# Mutating an antibody Fv against a STAS domain protein

The target, a STAS domain protein from Pirellulaceae: MFQCSKQGSVFVLSGNDPLSRDHTLELAGHCDNCFGHGQPKIVFDLRNVPLLDSAGLEFLLDLRDRCLRHGGAVQLAAPNPLCQEILQATELQRDFTIWDDLVSAVGSFSR

The starting Fv: VH: EVQLVQSGAEVKKPGSSVKVSCKASGGSFRSNGFSWVRQAPGQGLEWMGVIVPILDWTNYAQKFQGRVTITADESTSTAYMELSSLRSEDTAVYYCARRGDEKEFSRNFGYWGQGTLVTVSS VL: NFMLTQPHSVSESPGKTVTISCTRSSGSIDDEDVQWYQQRPGSAPTTVIYQTSKRPSGVPDRFSGSIDSSSNSASLTISGLKTEDEADYYCQSFDSSLRYAVFGGGTKLTVL

This is the structural model for those sequences.
């Protein structure tokens, strides 16, 4: 399952299921809570996410575009080696800033 | 040492299809992108599309959408490109290519197959 | 999407320097890194420059790459030209919205 928490002004999405079609509706619900309070600051913590499929990648792009439209950003943290390879192979590596750990990603919004 | 070895040259009639293979060795197959790039005689390089085998994820250049199908077989580490409704202007050398192993992310095609000449003539 | 325009041909004498341009039609050349490939007749392309200015192992340092933001272009510079440098050269960038690789039209380098 996925959950949303807050660290200061930053919303942190996390979970231990694949980022896949079966989970994108749940995630959209959590993401709606991140908007409507000024510029969205979102970190998706991928540490425990085992796989990204095509629907999950589309979700990440849609989330990024929505954040940009509201003057905010989404950062990715700690993808496992497989998810990192998928992001590279699908040409999404440079559409996101990807951090080695959650603390660095959250800290990016204070710079 | 990543190697990409392609199937042999083909002569086809207009209106038919061709399927070119690209066998990969020496690297991870399933989580890499395998692109197809063609080159008509005396012309430049033209990107056709890519597959990421683990996802069966494809992205095709608009020009080829509807005529190209890129597939992969993980059990043989082989990517395939099929081009249908062939015309004389499809006469070209078809290459498969894979991203290089640079430590920093790069969109460099570091590995190329030897190329497959497809000739479309009546 | 955008196009990458290269001169159709360039020529220069051995020992001299040549620069091959690669101009992006829309959007900024700075948005994505630029690769350069050398292709000899009958062979697959090989990379001479990646990430705009880096050389793969085995590529001599007389090959260099650069970007000029004001002209919205990348350049491949080959100094100390040798006859073996005679080849076709292609620039390549990436359209991040469509996720396509984009190649320039190619430049035939003749070493006289």
């Amino acid at each position: 399952m996925f959950q949303c928490s807050k660290q200061g002004s930053v919303f942190v999405l996390s979970g231990n299921d694949p980022l896949s079609r079966d989970h994108t509706l749940e995630l959209a619900g959590h993401c709606d809570n991140c908007f409507g309070h000024g510029q969205p600051k979102i970190v998706f913590d991928l540490r425990n996410v085992p796989l990204l499929d095509s629907a999950g990648l589309e979700f990440l792009l849609d989330l990024r575009d929505r954040c940009l439209r509201h003057g905010g950003a989404v950062q990715l943290a700690a993808p496992n080696p497989l998810c990192q390879e998928i992001l590279q192979a699908t040409e999404l590596q440079r559409d996101f800033t990807i951090w080695d750990d959650l603390v660095s990603a959250v800290g990016s919004f204070s710079r | 040492e990543v190697q990409l070895v392609q199937s042999g040259a083909e002569v086809k009639k207009p209106g038919s299809s061709v399927k070119v293979s690209c066998k990969a060795s020496g690297g991870s197959f399933r989580s890499n992108g395998f692109s197809w790039v063609r080159q008509a005689p005396g012309q430049g390089l033209e990107w056709m599309g890519v597959i990421v085998p683990i996802l069966d994820w494809t992205n095709y250049a608009q020009k080829f959408q509807g005529r190209v199908t890129i597939t992969a077989d993980e059990s043989t580490s082989t990517a395939y490109m099929e081009l249908s409704s062939l015309r004389s202007e499809d006469t070209a050398v078809y290459y498969c290519a894979r991203r290089g192993d640079e430590k920093e992310f790069s969109r460099n095609f570091g590995y190329w197959g030897q190329g497959t000449l497809v000739t479309v003539s009546s | 999407n955008f196009m990458l325009t290269q001169p159709h041909s360039v020529s220069e004498s051995p020992g001299k320097t040549v620069t091959i341009s690669c101009t992006r039609s829309s959007g900024s050349i700075d948005d994505e890194d630029v690769q350069w490939y050398q292709q000899r007749p009958g062979s697959a392309p090989t990379t001479v420059i990646y990430q705009t200015s880096k050389r793969p192992s085995g590529v001599p340092d007389r090959f260099s790459g650069s970007i000029d933001s004001s002209s919205n272009s990348a350049s491949l510079t080959i100094s100390g030209l040798k006859t073996e440098d005679e080849a076709d050269y292609y620039c390549q960038s990436f359209d991040s919205s469509l996720r396509y690789a984009v190649f320039g039209g190619g430049t035939k380098l003749t070493v006289l």

Residues are numbered sequentially along each chain, without an antibody numbering scheme, and binder residues are marked heavy or light. All structures and binding effects here are computed; none has been measured.

The site is largely helical. In the starting model, CDR-H2 lies against target Asp53, Leu82, Ile86, Ala89 and Thr90, while CDR-H1 reaches target Glu85. CDR-H3 and the light chain meet a more polar stretch of the target, made of Gln88, Glu91, Gln93 and Arg94. Each mutant is compared with the current lead, initially the starting Fv.

1. Does heavy F105N make the binder stick better? Heavy Phe105, in CDR-H3, rests against target Gln88, Gln93 and Arg94. No, predicted binding is far worse. The mutant has no reliable pose, so its contacts are unknown, but a small amide may be a poor substitute for the ring's broad surface.

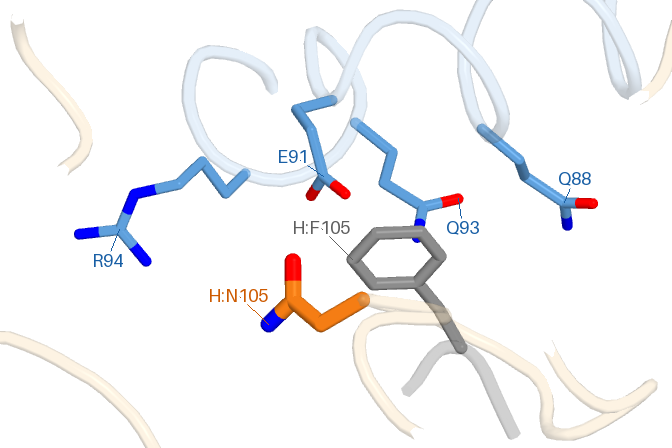
Heavy F105N, with the old side chain in gray, the new one in orange, and target Gln88, Glu91, Gln93 and Arg94 in blue. Only one of the repeated predictions is pictured each time, with dashes for its possible hydrogen bonds; the discussion ignores those that don't recur across predictions.

2. Would light D33S leave binding unaffected? Light Asp33, in CDR-L1, forms a salt bridge with target Arg94. No, binding is predicted to drop sharply. No dependable pose emerges. Serine is uncharged, so loss of the salt bridge is the likely cost.

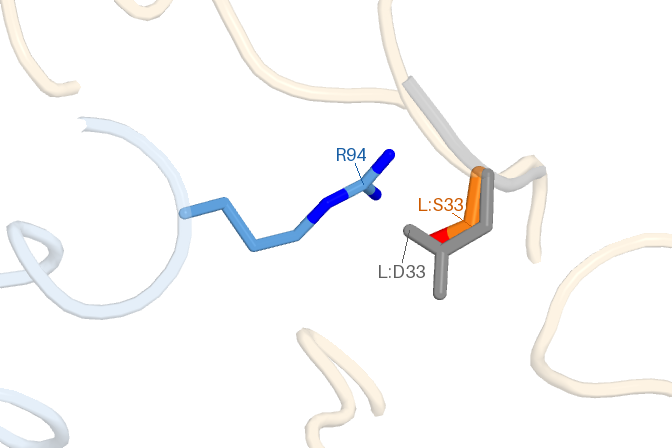
Light D33S, laid onto the earlier pose beside target Arg94.

3. Does heavy F105M favour binding or disfavour it? It replaces the ring lying against target Gln88, Gln93 and Arg94 with a flexible hydrophobic chain. It disfavours predicted binding, though less severely than asparagine. The pose is uncertain; methionine may preserve only part of the ring's packing.

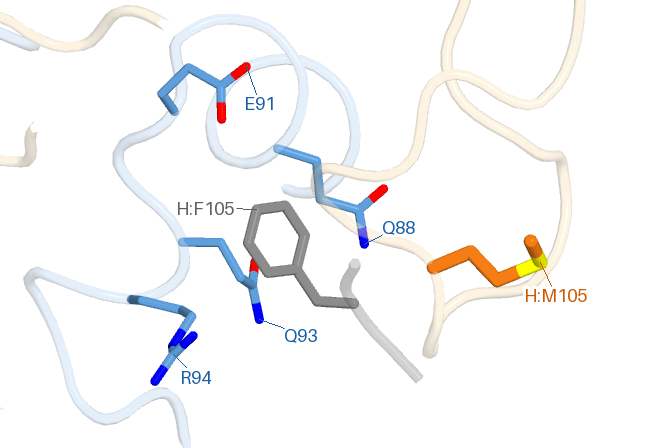
Heavy F105M, laid onto the earlier pose with target Gln88, Glu91, Gln93 and Arg94.

4. Is heavy F105G favourable or unfavourable? It removes altogether the side chain that meets target Gln88, Gln93 and Arg94. It is predicted to be strongly favourable, and this mutant becomes the current lead. Heavy Gly105 makes a backbone hydrogen bond to target Arg94. Heavy Val52, Ile54 and Trp57 gain contacts with target Thr90, Glu85 and Ser54, respectively. Meanwhile heavy Ile54 leaves target Leu82, and target Glu91 loses its salt bridge with heavy Arg107 and its contact with light Phe94. Glycine probably permits a backbone shape or close approach that side chains hinder, which would explain why asparagine and methionine bring no such benefit.

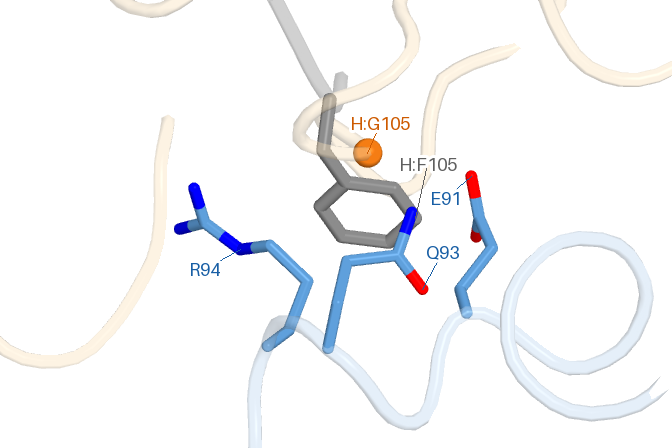
Heavy F105G near target Glu91, Gln93 and Arg94, with the old binder laid onto the new pose.

5. Is heavy S31N a gain or a loss for binding? Heavy Ser31, in CDR-H1, touches target Glu85 and hydrogen-bonds to it. Seemingly it is a large loss in the model. Asparagine keeps both interactions, while farther away heavy Lys103 loses a backbone hydrogen bond to target Gln93 and heavy Arg107 regains its bridge to target Glu91. The local contacts do not explain the loss, though the larger residue may nudge the whole interface.

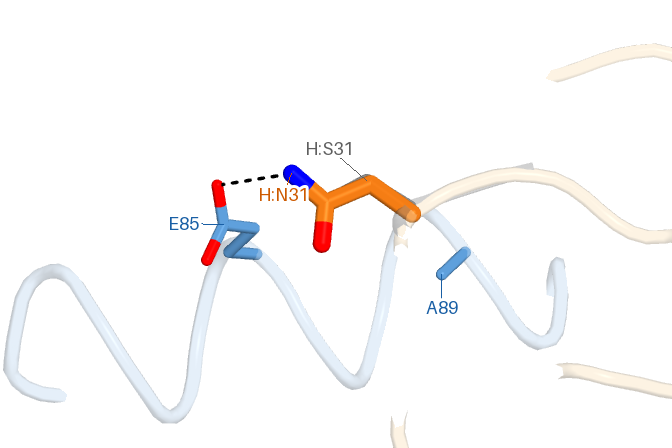
Heavy S31N beside target Glu85 and Ala89.

6. Does heavy K103L help the binder hold on? Heavy Lys103, in CDR-H3, makes that backbone hydrogen bond to target Gln93. No, it makes predicted binding much worse. The bond disappears and leucine only grazes target Gln88. A hydrophobic side chain here may change how the loop sits, moving the backbone out of reach.

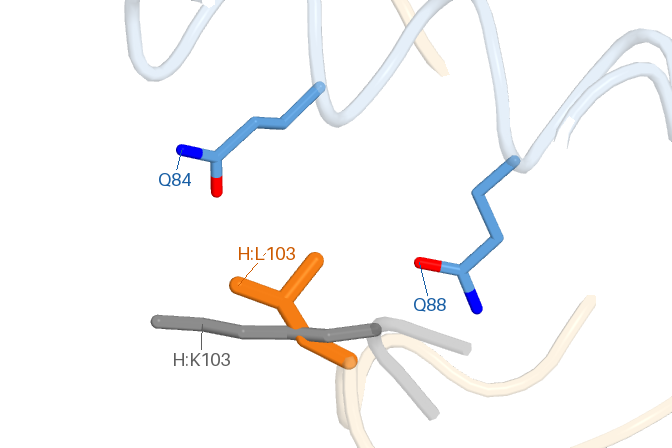
Heavy K103L near target Gln84 and Gln88, with the old binder laid onto the new pose.

7. Is it true that light R99H would leave binding unchanged? In the current lead, light Arg99 of CDR-L3 lies against target Leu61 and forms a salt bridge with target Asp95. No, computed binding falls steeply. The mutant cannot be placed with confidence. Histidine, shorter and mostly neutral, probably lacks the reach and charge for that bridge.

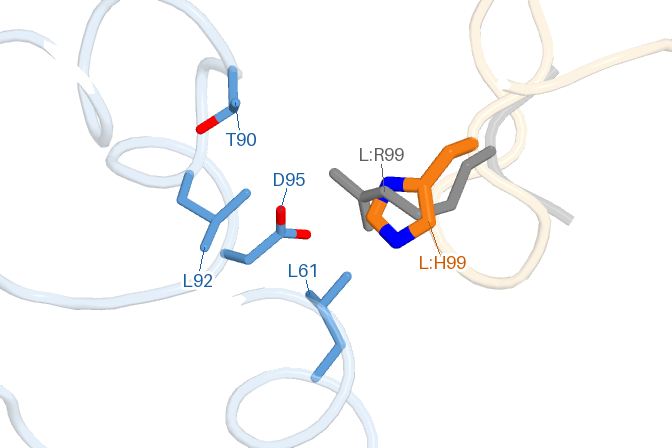
Light R99H, laid onto the earlier pose with target Leu61, Thr90, Leu92 and Asp95.

8. Does heavy G105Y favour or disfavour binding? It puts an aromatic ring where glycine makes a backbone hydrogen bond to target Arg94. It strongly disfavours modelled binding. Tyrosine contacts target Gln88, Gln93 and Arg94 and hydrogen-bonds to target Glu91, but the backbone bond goes, as do the CDR-H2 contacts gained with glycine. The ring appears to restore the starting arrangement, so a side chain with more contacts of its own can still give a poorer overall fit.

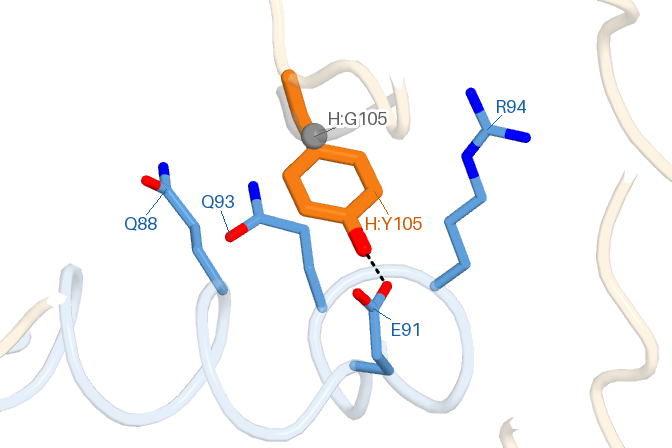
Heavy G105Y among target Gln88, Glu91, Gln93 and Arg94, with the old binder laid onto the new pose.

9. Is the charge reversal heavy E104K favourable or unfavourable? Heavy Glu104, in CDR-H3, only brushes target Gln93 and Arg94. The prediction is highly unfavourable. Lysine finds no lasting partner on the target, heavy Trp57 loses target Ser54, and heavy Arg107 comes against target Glu91. The glutamate may help by offsetting the positive charge around target Arg94 and heavy Arg107, to which lysine would add.

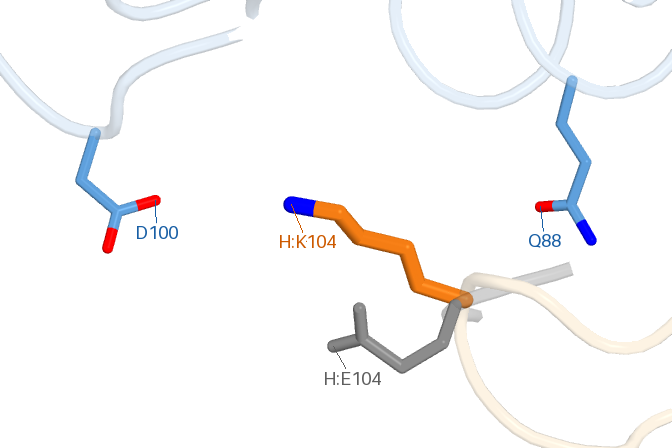
Heavy E104K with target Gln88 and Asp100, the old binder laid onto the new pose.

10. Would heavy R107N be a gain or a loss? Heavy Arg107, in CDR-H3, hydrogen-bonds to the backbone of target Glu91, pairs with target Asp95, and lies against target Arg94 despite their like charges. It is a large predicted loss. Asparagine holds no consistent contact and the pose shifts. Heavy Arg99 meets target Gln88, and heavy Asn108 and light Phe94 engage target Glu91, but the CDR-H2 contacts gained with glycine vanish. Arginine's polar bonds seem to outweigh any repulsion.

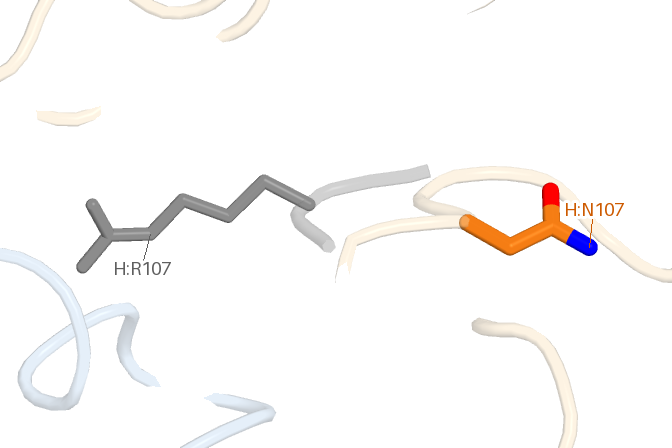
Heavy R107N, with the old binder laid onto the new pose and no target residue close enough to draw.

11. Does heavy G105H make the Fv stick better? It again replaces the glycine whose backbone bonds to target Arg94. No, binding is expected to be far worse. There is no trustworthy pose to inspect, but histidine plausibly obstructs the fit that glycine allows, as tyrosine seems to.

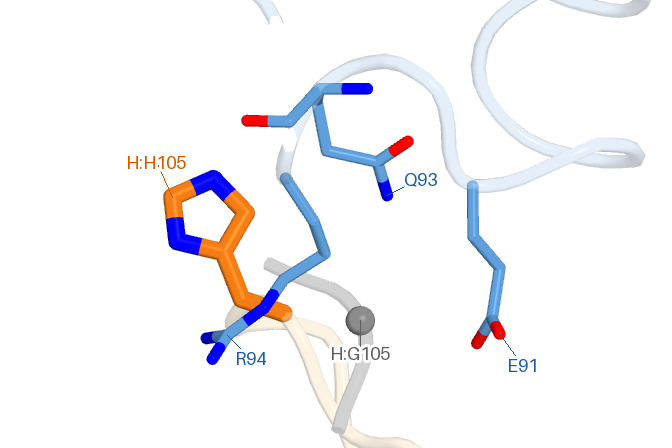
Heavy G105H, laid onto the earlier pose with target Glu91, Gln93 and Arg94.

12. Would binding be unaffected by light D33E? The mutation keeps the charge that light Asp33 offers target Arg94 and adds one methylene group. No, predicted binding drops greatly. The pose is unresolved. Taken with the serine mutant, this suggests that the salt bridge depends on aspartate's length as well as its charge.

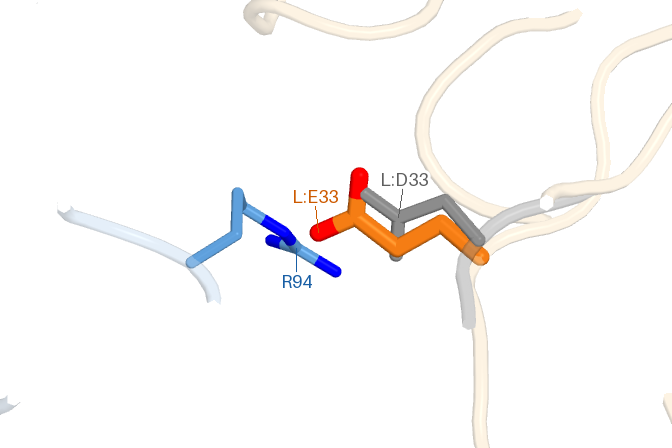
Light D33E, laid onto the earlier pose beside target Arg94.

13. Does heavy V52T favour binding or work against it? Heavy Val52, in CDR-H2, sits against target Ala89 and Thr90. It favours predicted binding and joins heavy F105G in the current lead. Threonine keeps both contacts. Heavy Trp57 now reaches target Leu92 and heavy Arg99 reaches target Ala89, while heavy Ser31 loses its packing against target Glu85. Threonine has valine's branched shape, and its hydroxyl may suit this partly polar spot, although it shows no new hydrogen bond to the target.

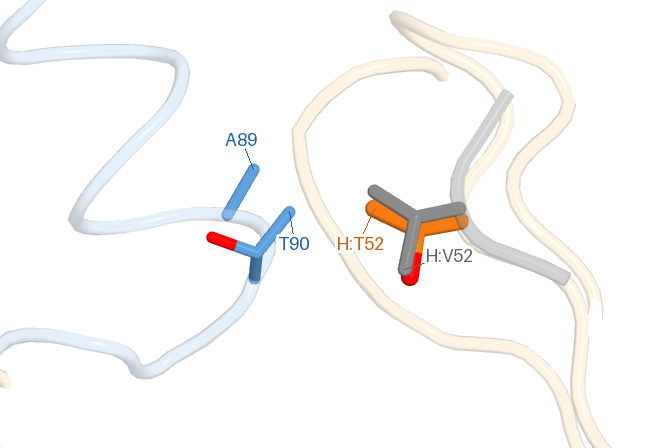
Heavy V52T beside target Ala89 and Thr90.

14. Is heavy R99W favourable or unfavourable? Heavy Arg99, in CDR-H3, hydrogen-bonds to the backbone of target Gln88, touches target Ala89 and Glu91, and forms a salt bridge with the latter. It is very unfavourable in the model, which gives no firm pose. Tryptophan cannot supply the charge, and its rigid bulk may fit poorly in arginine's place.

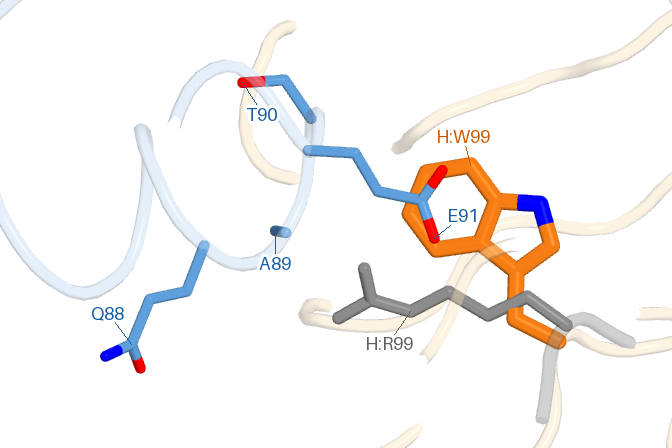
Heavy R99W, laid onto the earlier pose with target Gln88, Ala89, Thr90 and Glu91.

15. Is heavy L55V a gain or a loss? Heavy Leu55, in CDR-H2, contacts target Asp53, Leu57 and Ile86. It is a predicted gain, and the mutation is carried into the current lead. Valine keeps target Leu57 and Ile86 but no longer touches target Asp53, and heavy Arg99 loses target Ala89. The shorter side chain may cover the hydrophobic pair without crowding a charged group that prefers water.

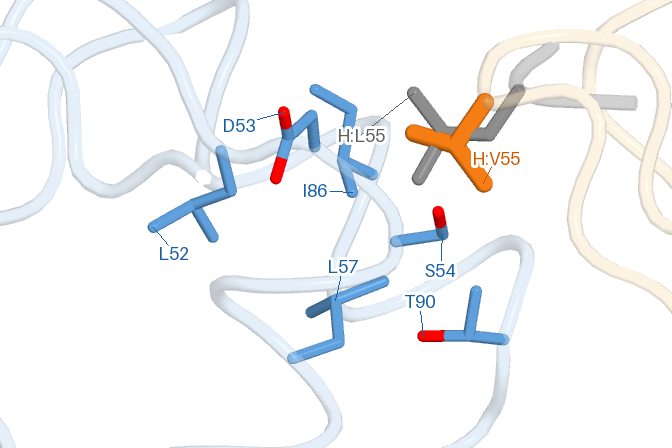
Heavy L55V among target Leu52, Asp53, Ser54, Leu57, Ile86 and Thr90.

The best design of the series carries heavy V52T, L55V and F105G, and is predicted to bind far better than the start, with a confidently modelled interface.

Its sequence: VH: EVQLVQSGAEVKKPGSSVKVSCKASGGSFRSNGFSWVRQAPGQGLEWMGVITPIVDWTNYAQKFQGRVTITADESTSTAYMELSSLRSEDTAVYYCARRGDEKEGSRNFGYWGQGTLVTVSS VL: NFMLTQPHSVSESPGKTVTISCTRSSGSIDDEDVQWYQQRPGSAPTTVIYQTSKRPSGVPDRFSGSIDSSSNSASLTISGLKTEDEADYYCQSFDSSLRYAVFGGGTKLTVL

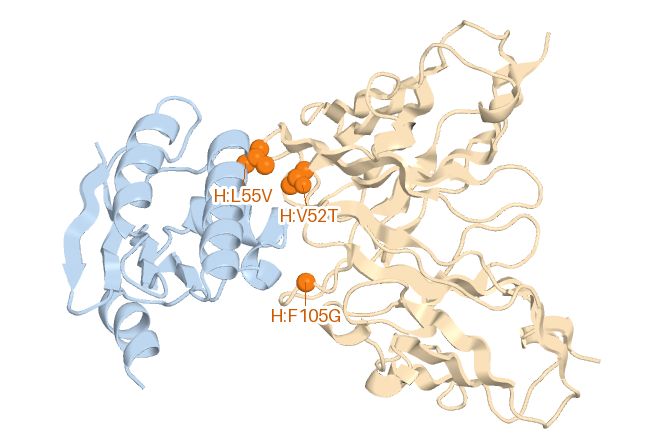
The final complex, with the target in pale blue, the binder in pale orange, and side chains that differ from the start as orange spheres.

## What this target wants from a binder

The predictions favour closely matched charges on the polar part of the site: light Glu32 and Asp33 facing target Arg94, heavy Arg99 facing target Glu91, and heavy Arg107 and light Arg99 facing target Asp95. They argue against the uncharged replacements tried for these arginines, and against even lengthening light Asp33.

In CDR-H3, they favour glycine at heavy 105 over every side chain tried, along with heavy Lys103 and Glu104, apparently so that the loop's backbone can bond to target Gln93 and Arg94. Rings at heavy 105, leucine at heavy 103 and lysine at heavy 104 are best avoided.

On the more hydrophobic patch, they favour compact, branched residues: heavy Thr52 over target Ala89 and Thr90, and heavy Val55 over target Leu57 and Ile86. Heavy Ile54 and Trp57 complete that modelled surface, though neither is varied here. Beside target Glu85, which also pairs with heavy Arg30, the predictions prefer a small serine at heavy 31 to asparagine.